Designing a minibinder against an SCP2 domain-containing protein

The binder covered a surface made of two helical segments, a short strand and the loops joining them, on an SCP2 domain-containing protein from an Acidimicrobiaceae bacterium. This surface mixed aliphatic side chains with basic ones and exposed stretches of backbone. All structures and effects on binding described here were computed, and none was measured.

Target sequence: MTPIGCATVVEPLTEEWVDALAAAVKDVTVPEGMGLVVEYRVDDGFSWHLVIGGGAVSVVAGTAESPEVAFCADRNTALALAGGTLDPLRAIIDGDLTIHGDPRALVTAKGLLEDIDKLFATVRPTSGAKDGPI

Starting binder, 88 residues: GKEKKRIIMEELRKIREEMSPELKELFEDFMEAFEEFVDEDEDDDDDDEEEKKQRLFMILLELLQYVRDPEIREPLEWVWDMLDDMFA

Predicted starting complex, target first:
């Protein structure tokens, strides 16, 4: 296992992976007045959450105190989402990704969440072209 | 559930006739999810009803991100408000 600063491959759904996600979004600017906490739960007990507020985005391992929205999936679905091989909207449509809380809270942050997802994609290994040092 | 579901379905049928070709597939996904939601409500207590409601909002949120025509957007926003009232 190589340190994140020296390696490009991070095992999904680990605290190390959450730290890599946090690093990927550390410079994102947030519109004034925007605040949102989104939790992601895996049915095996792993969780992490996204905190948008105070002009910044934070990514934190573990459960959130009072998330506006929580997304829940089994581990195989969560791995596919983290790996970028499963579209979150399709997973929701098919019932593989379920929602707790009020998804209407996502409305004003939809564009920011899409930008964050693009930055999270930089953490994923890419097939065949991933240049991570071994 | 009741008359609100029927009224919403009638509005959705009107929206379908005017939906842009680019969004028609996503709108059909919403229609199918809504029809499933309507059918389940007639079958009594179902623990997954809340999940179906949340699915509807997520698809509708996606539609509203891309719809630019106010003649389509305004009826979709009305549907959002009606669903919101049903979930209160």
């Amino acid at each position: 296992m190589t340190p994140i600063g020296c390696a490009t491959v991070v095992e999904p759904l680990t605290e190390e992976w959450v730290d890599a996600l946090a690093a990927a979004v550390k410079d994102v600017t947030v519109p004034e007045g925007m605040g949102l906490v989104v939790e992601y739960r895996v049915d095996d007990g792993f969780s992490w959450h996204l905190v948008i507020g105070g002009g910044a985005v934070s990514v934190v391992a573990g459960t959130a105190e009072s998330p506006e929205v929580a997304f829940c999936a089994d581990r195989n679905t969560a791995l596919a989402l983290a790996g970028g091989t499963l579209d979150p909207l399709r997973a929701i449509i098919d019932g593989d990704l379920t929602i707790h809380g009020d998804p209407r809270a996502l409305v004003t942050a939809k564009g920011l969440l899409e930008d964050i997802d693009k930055l999270f994609a930089t953490v994923r290994p890419t097939s065949g072209a991933k240049d991570g040092p071994i | 559930g009741k008359e609100k579901k029927r009224i919403i379905m009638e509005e959705l049928r009107k929206i379908r006739e005017e939906m842009s070709p680019e969004l028609k597939e996503l709108f059909e996904d919403f229609m199918e999810a809504f029809e499933e939601f309507v059918d389940e409500d007639e079958d009594d207590d179902d623990d997954d009803e809340e999940e179906k409601k949340q699915r509807l909002f997520m698809i509708l949120l996606e539609l509203l991100q891309y719809v630019r025509d106010p003649e389509i957007r305004e009826p979709l926003e009305w549907v959002w408000d009606m669903l919101d009232d049903m979930f209160a």

Every mutation was made in the binder, and each variant was compared with the working design, meaning the best one up to that point. The starting binder could not be placed reliably on the target, so its residues had no assignable contacts.

The first variant, E62I, exchanged an acid in the binder's third helix for a branched hydrophobic residue. It was predicted to weaken binding. The binder still had no dependable placement, so contacts could not explain the loss.

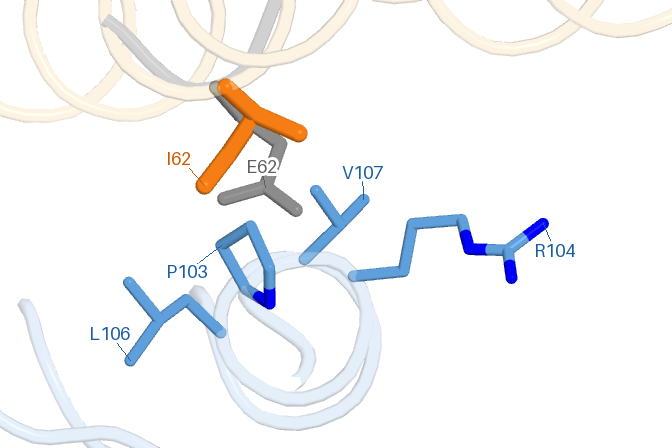
E62I near target P103, R104, L106 and V107, with the old binder laid onto the new pose, the old side chain in gray, the new one in orange and target residues in blue. Only one of the repeated predictions is pictured each time, with dashes for its possible hydrogen bonds; the text goes by what most predictions agree on, which may be fewer bonds.

The next variant paired L26G in the second helix with M58L in the third. Predicted affinity decreased, and the placement stayed uncertain. Glycine tends to destabilize helices and leucine is less adaptable than methionine, but the two effects could not be separated.

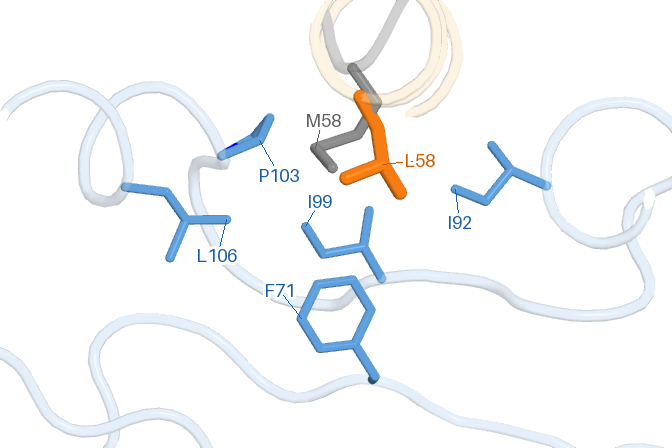
M58L with target F71, I92, I99, P103 and L106.

R55S replaced a long, positively charged side chain in the third helix with a small polar one. This was expected to hurt. No clear interface emerged, though serine's shorter reach and weaker helix preference were possible causes.

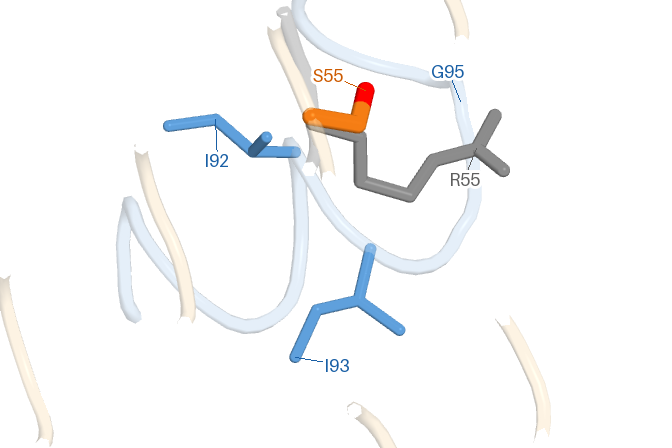
R55S with target I92, I93 and G95.

D29E lengthened an acid in the second helix by one methylene group. The mutation was predicted to be deleterious even though it kept the charge. With the complex still ill defined, there was no structural explanation.

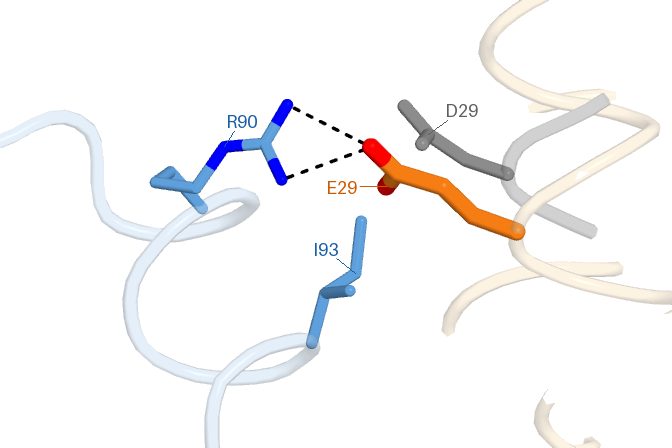
D29E with target R90 and I93.

E62Q removed the charge at position 62 while nearly preserving the shape. It was expected to reduce affinity, and the binder again found no settled position. Since isoleucine had also fared worse, the carboxylate itself may have been useful.

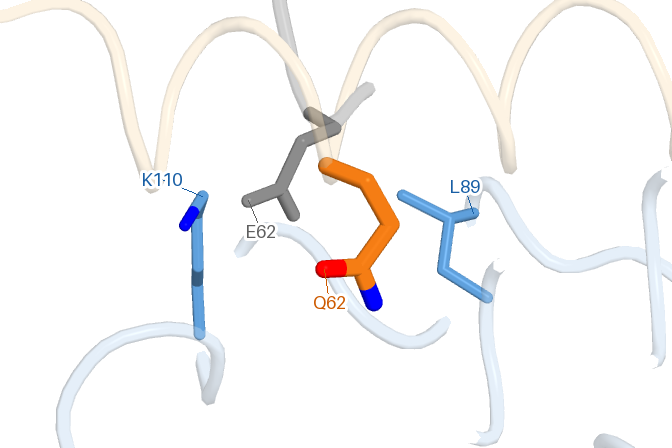
E62Q with target L89 and K110.

L61E and E62I together swapped the order of a hydrophobic and an acidic residue in the third helix. The pair was predicted to weaken binding and gave no reliable complex. E62I had been unfavorable alone, so the part played by L61E was unknown.

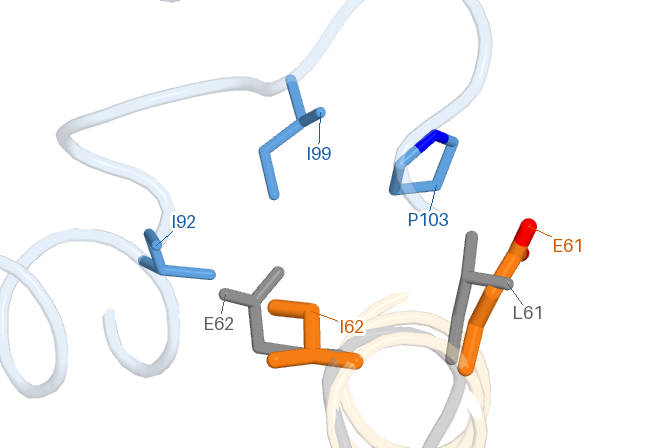
L61E and E62I near target I92, I99 and P103, with the old binder laid onto the new pose.

Q54A trimmed a polar side chain in the third helix to a methyl group. Predicted affinity increased greatly, and this variant became the working design. The binder now took up a well-defined position, with A54 against target I99 and P103. Alanine probably fitted a tight hydrophobic spot where glutamine would have been crowded and its amide poorly satisfied, letting the helix lie close to the target.

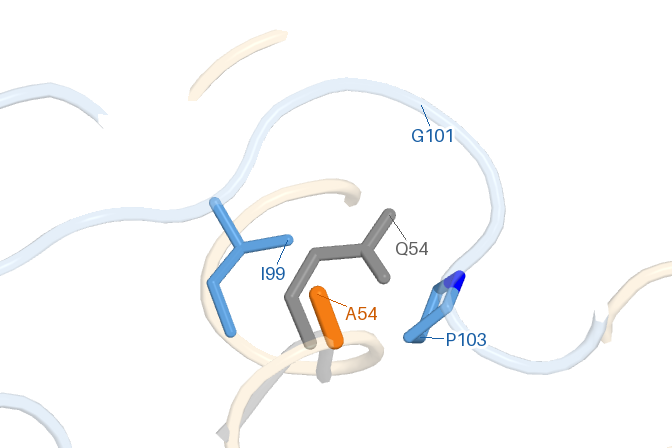
Q54A with target I99, G101 and P103.

F57N altered an aromatic residue about one turn farther along, which had rested against target R104. The change was expected to hurt. N57 only grazed target P103 and no longer packed against the arginine. A broad ring can cover the long arginine side chain, and the small amide was probably a poor substitute.

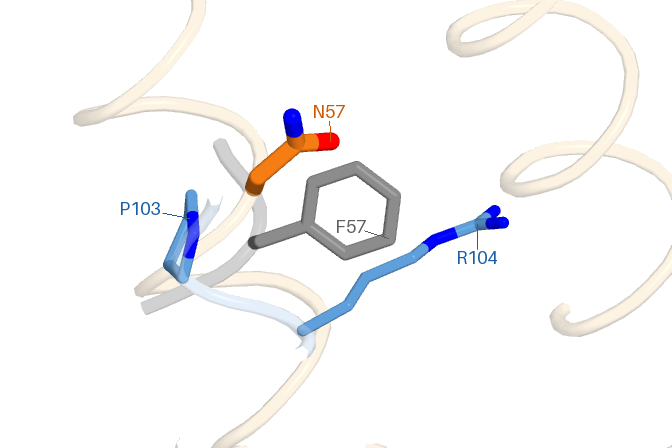
F57N with target P103 and R104.

D48E and L61H were introduced together in the third helix. D48 had made no persistent contact, while L61 had lain against target V107. The combination was predicted to strengthen binding, and both mutations entered the working design. E48 also stayed clear of the target, but H61 touched both V107 and K110. Elsewhere, binder E50 gained contact with target H100, while binder M58 lost target P103 and binder W80 lost target R104. The gain might have come from histidine's added contact or from glutamate's greater helix preference, and this variant could not distinguish them.

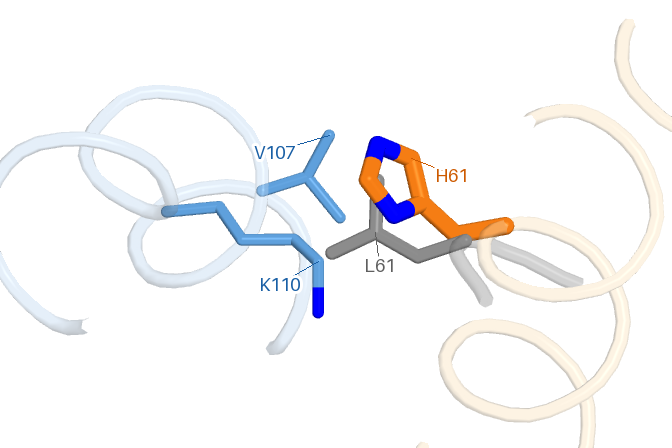
L61H with target V107 and K110.

H61N then put a smaller polar residue in place of the histidine that touched target V107 and K110. It was predicted to be neutral, and the working design kept H61. N61 retained V107 but did not reach K110, suggesting that this contact with the lysine contributed little.

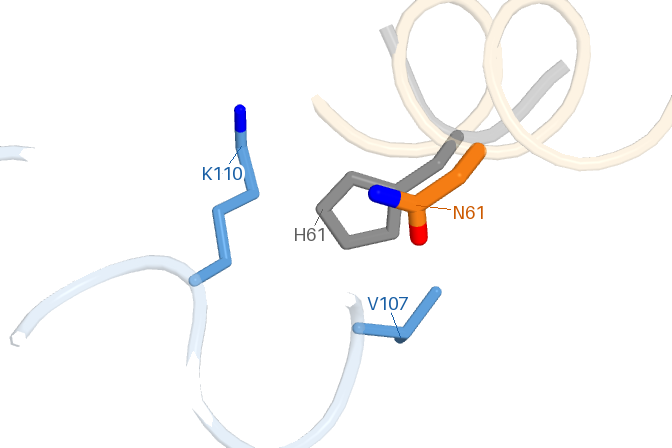
H61N with target V107 and K110.

Another variant combined L26M and R55F. L26 had only brushed target L89 and I93, whereas R55 had packed against target I92 and I93 and hydrogen-bonded to the backbone of I93. Predicted affinity decreased sharply, and the binder lost its defined placement. Phenylalanine has no side-chain donor to replace that hydrogen bond, making R55F the likelier cause. That reading fitted the earlier R55S result, although a contribution from L26M could not be excluded.

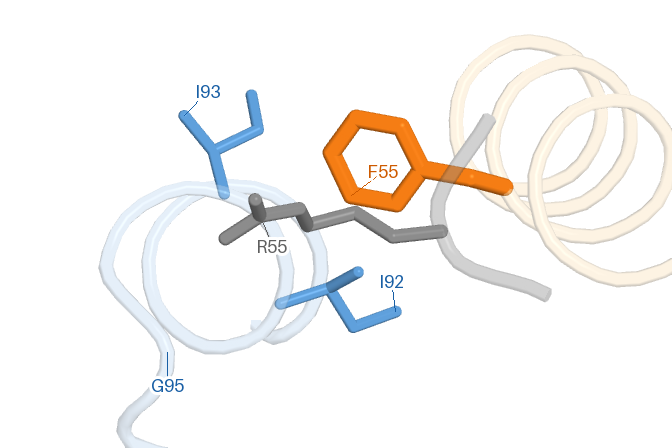
R55F with target I92, I93 and G95.

E62I was tried on the current working design, in which E62 lay against target L89. It was predicted to be strongly deleterious, and no dependable complex remained. A nearby leucine evidently did not make this a good site for a hydrophobic residue. As glutamine had also been unfavorable earlier, the negative charge may have suited this basic region of the target, though the packing contact alone did not explain the result.

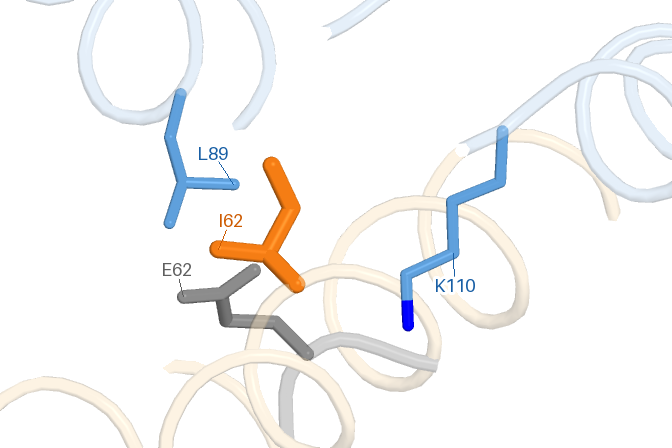
E62I with target L89 and K110.

E51N shortened and neutralized a third-helix residue that had touched target T98 and H100 and hydrogen-bonded to H100. The mutation was expected to enhance affinity and was carried into the working design. N51 kept T98 but gave up H100, forming a hydrogen bond to the backbone of target I99 instead. Binder M58 also lost its contact with I99. Asparagine can both donate and accept hydrogen bonds, and its short amide probably matched the exposed edge of the strand better than a long, flexible acid did.

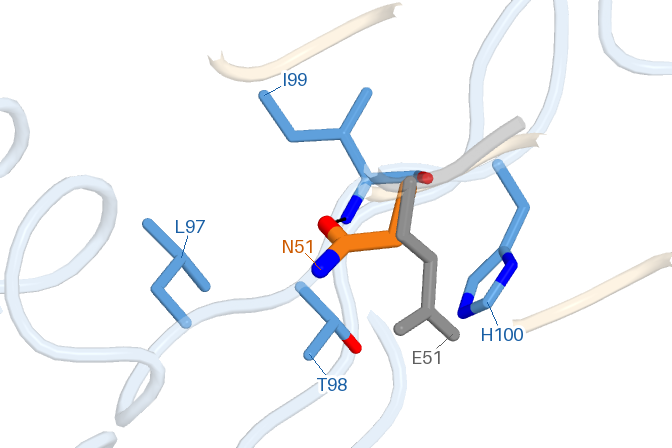
E51N with target L97, T98, I99 and H100.

With N51 in place, E62I again replaced the glutamate that rested on target L89. Once more it was predicted to weaken binding greatly, and the binder could no longer be positioned reliably. The new hydrogen bond at the strand apparently could not make up for losing this glutamate.

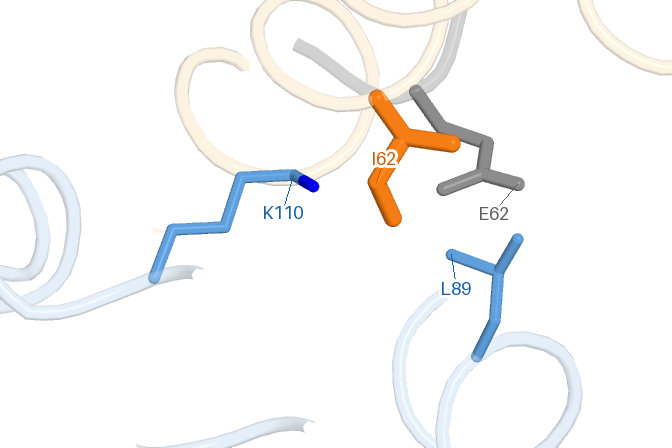
E62I with target L89 and K110, in the binder carrying N51.

L26P was then combined with E62I. L26 had made only glancing contact with target L89 and I93, and E62 had packed against L89. The pair was expected to reduce affinity severely, and it left no well-defined interface. Proline could have disrupted the second helix, but E62I alone had already produced a large predicted loss, so the cost of L26P remained unknown.

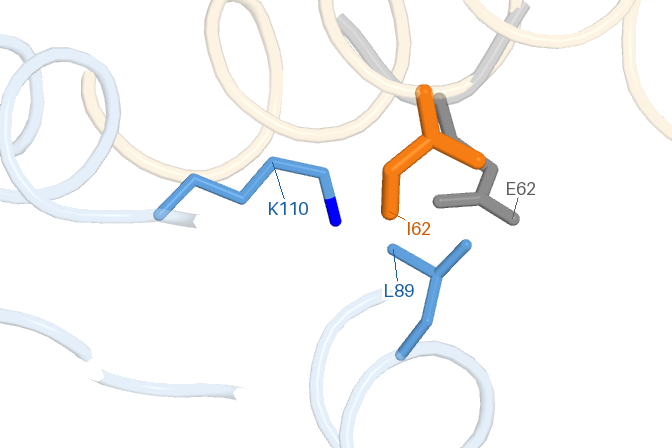
E62I with target L89 and K110, with the variant laid onto the earlier design's pose.

H61L restored the original leucine at the position touching target V107 and K110. Predicted affinity was essentially unchanged, and H61 stayed. L61 touched both target residues, while binder M58 regained target P103 and binder W80 regained target R104. Histidine, asparagine and leucine thus all seemed acceptable here, which cautioned against crediting histidine for the earlier gain from D48E and L61H.

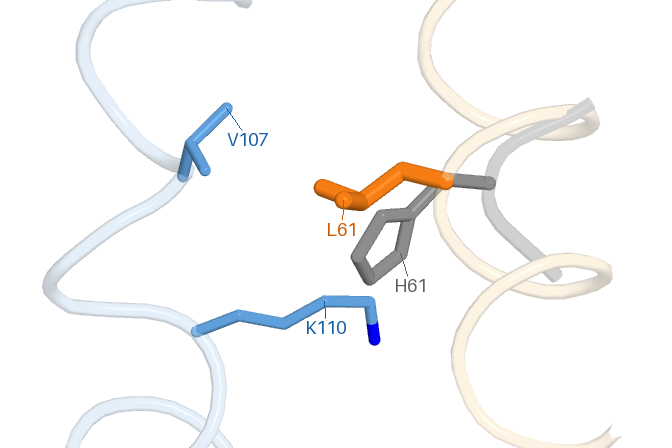
H61L with target V107 and K110.

I59G removed a third-helix side chain that had packed against target I93. This was predicted to weaken binding drastically, and the binder's placement became uncertain. Glycine probably both emptied a hydrophobic contact and loosened the helix that carried most of the interface.

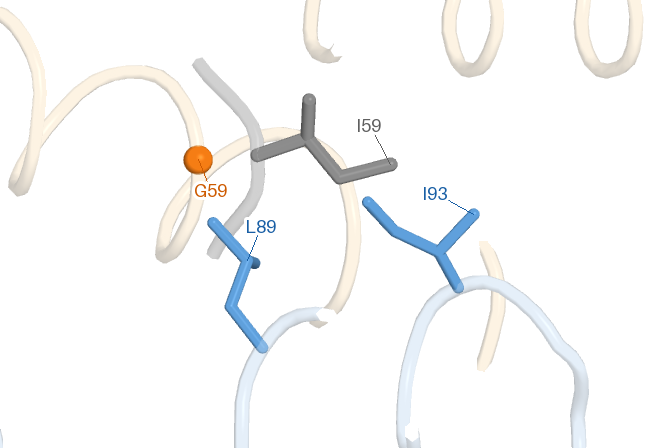
I59G with target L89 and I93.

The best design overall carried D48E, E51N, Q54A and L61H, and its predicted affinity was far higher than that of the starting binder.

Final binder: GKEKKRIIMEELRKIREEMSPELKELFEDFMEAFEEFVDEDEDDDDDEEENKKARLFMILHELLQYVRDPEIREPLEWVWDMLDDMFA

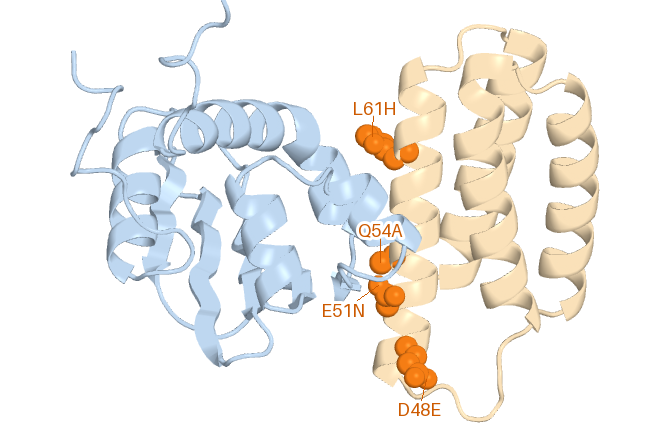
The whole final complex, with the target in pale blue, the binder in pale orange and the side chains that differ from the start as orange spheres.

The predictions favored a binder that laid one helix closely along this surface, with a small residue, alanine, at position 54 against target I99 and P103. Around it they favored substantial hydrophobic side chains: F57 against target P103 and R104, and I59 against target I93. Binder M58 covered target I92 and L106, though it was never mutated alone.

The favored polar residues included those that reached the target's backbone, with a short amide at 51 bonding to I99 and arginine at 55 bonding to I93. Glutamate was preferred at 62, beside target L89, whereas position 61 tolerated polar and nonpolar residues alike. In the final model, binder D29 and D84 formed salt bridges with target R90 and R104, respectively, and D84 also made a backbone hydrogen bond with R104. Binder D47 and E50 lay against target H100, E50 bonded to the backbone of target G101, and binder Q65 touched target K110. Of these supporting residues only D29 was varied, and the shorter acid was preferred.

The predictions argued against glutamine at 54, a small polar residue at 55 or 57, glycine at 59, and removal of the acid at 62, even where a hydrophobic neighbor on the target made isoleucine look attractive.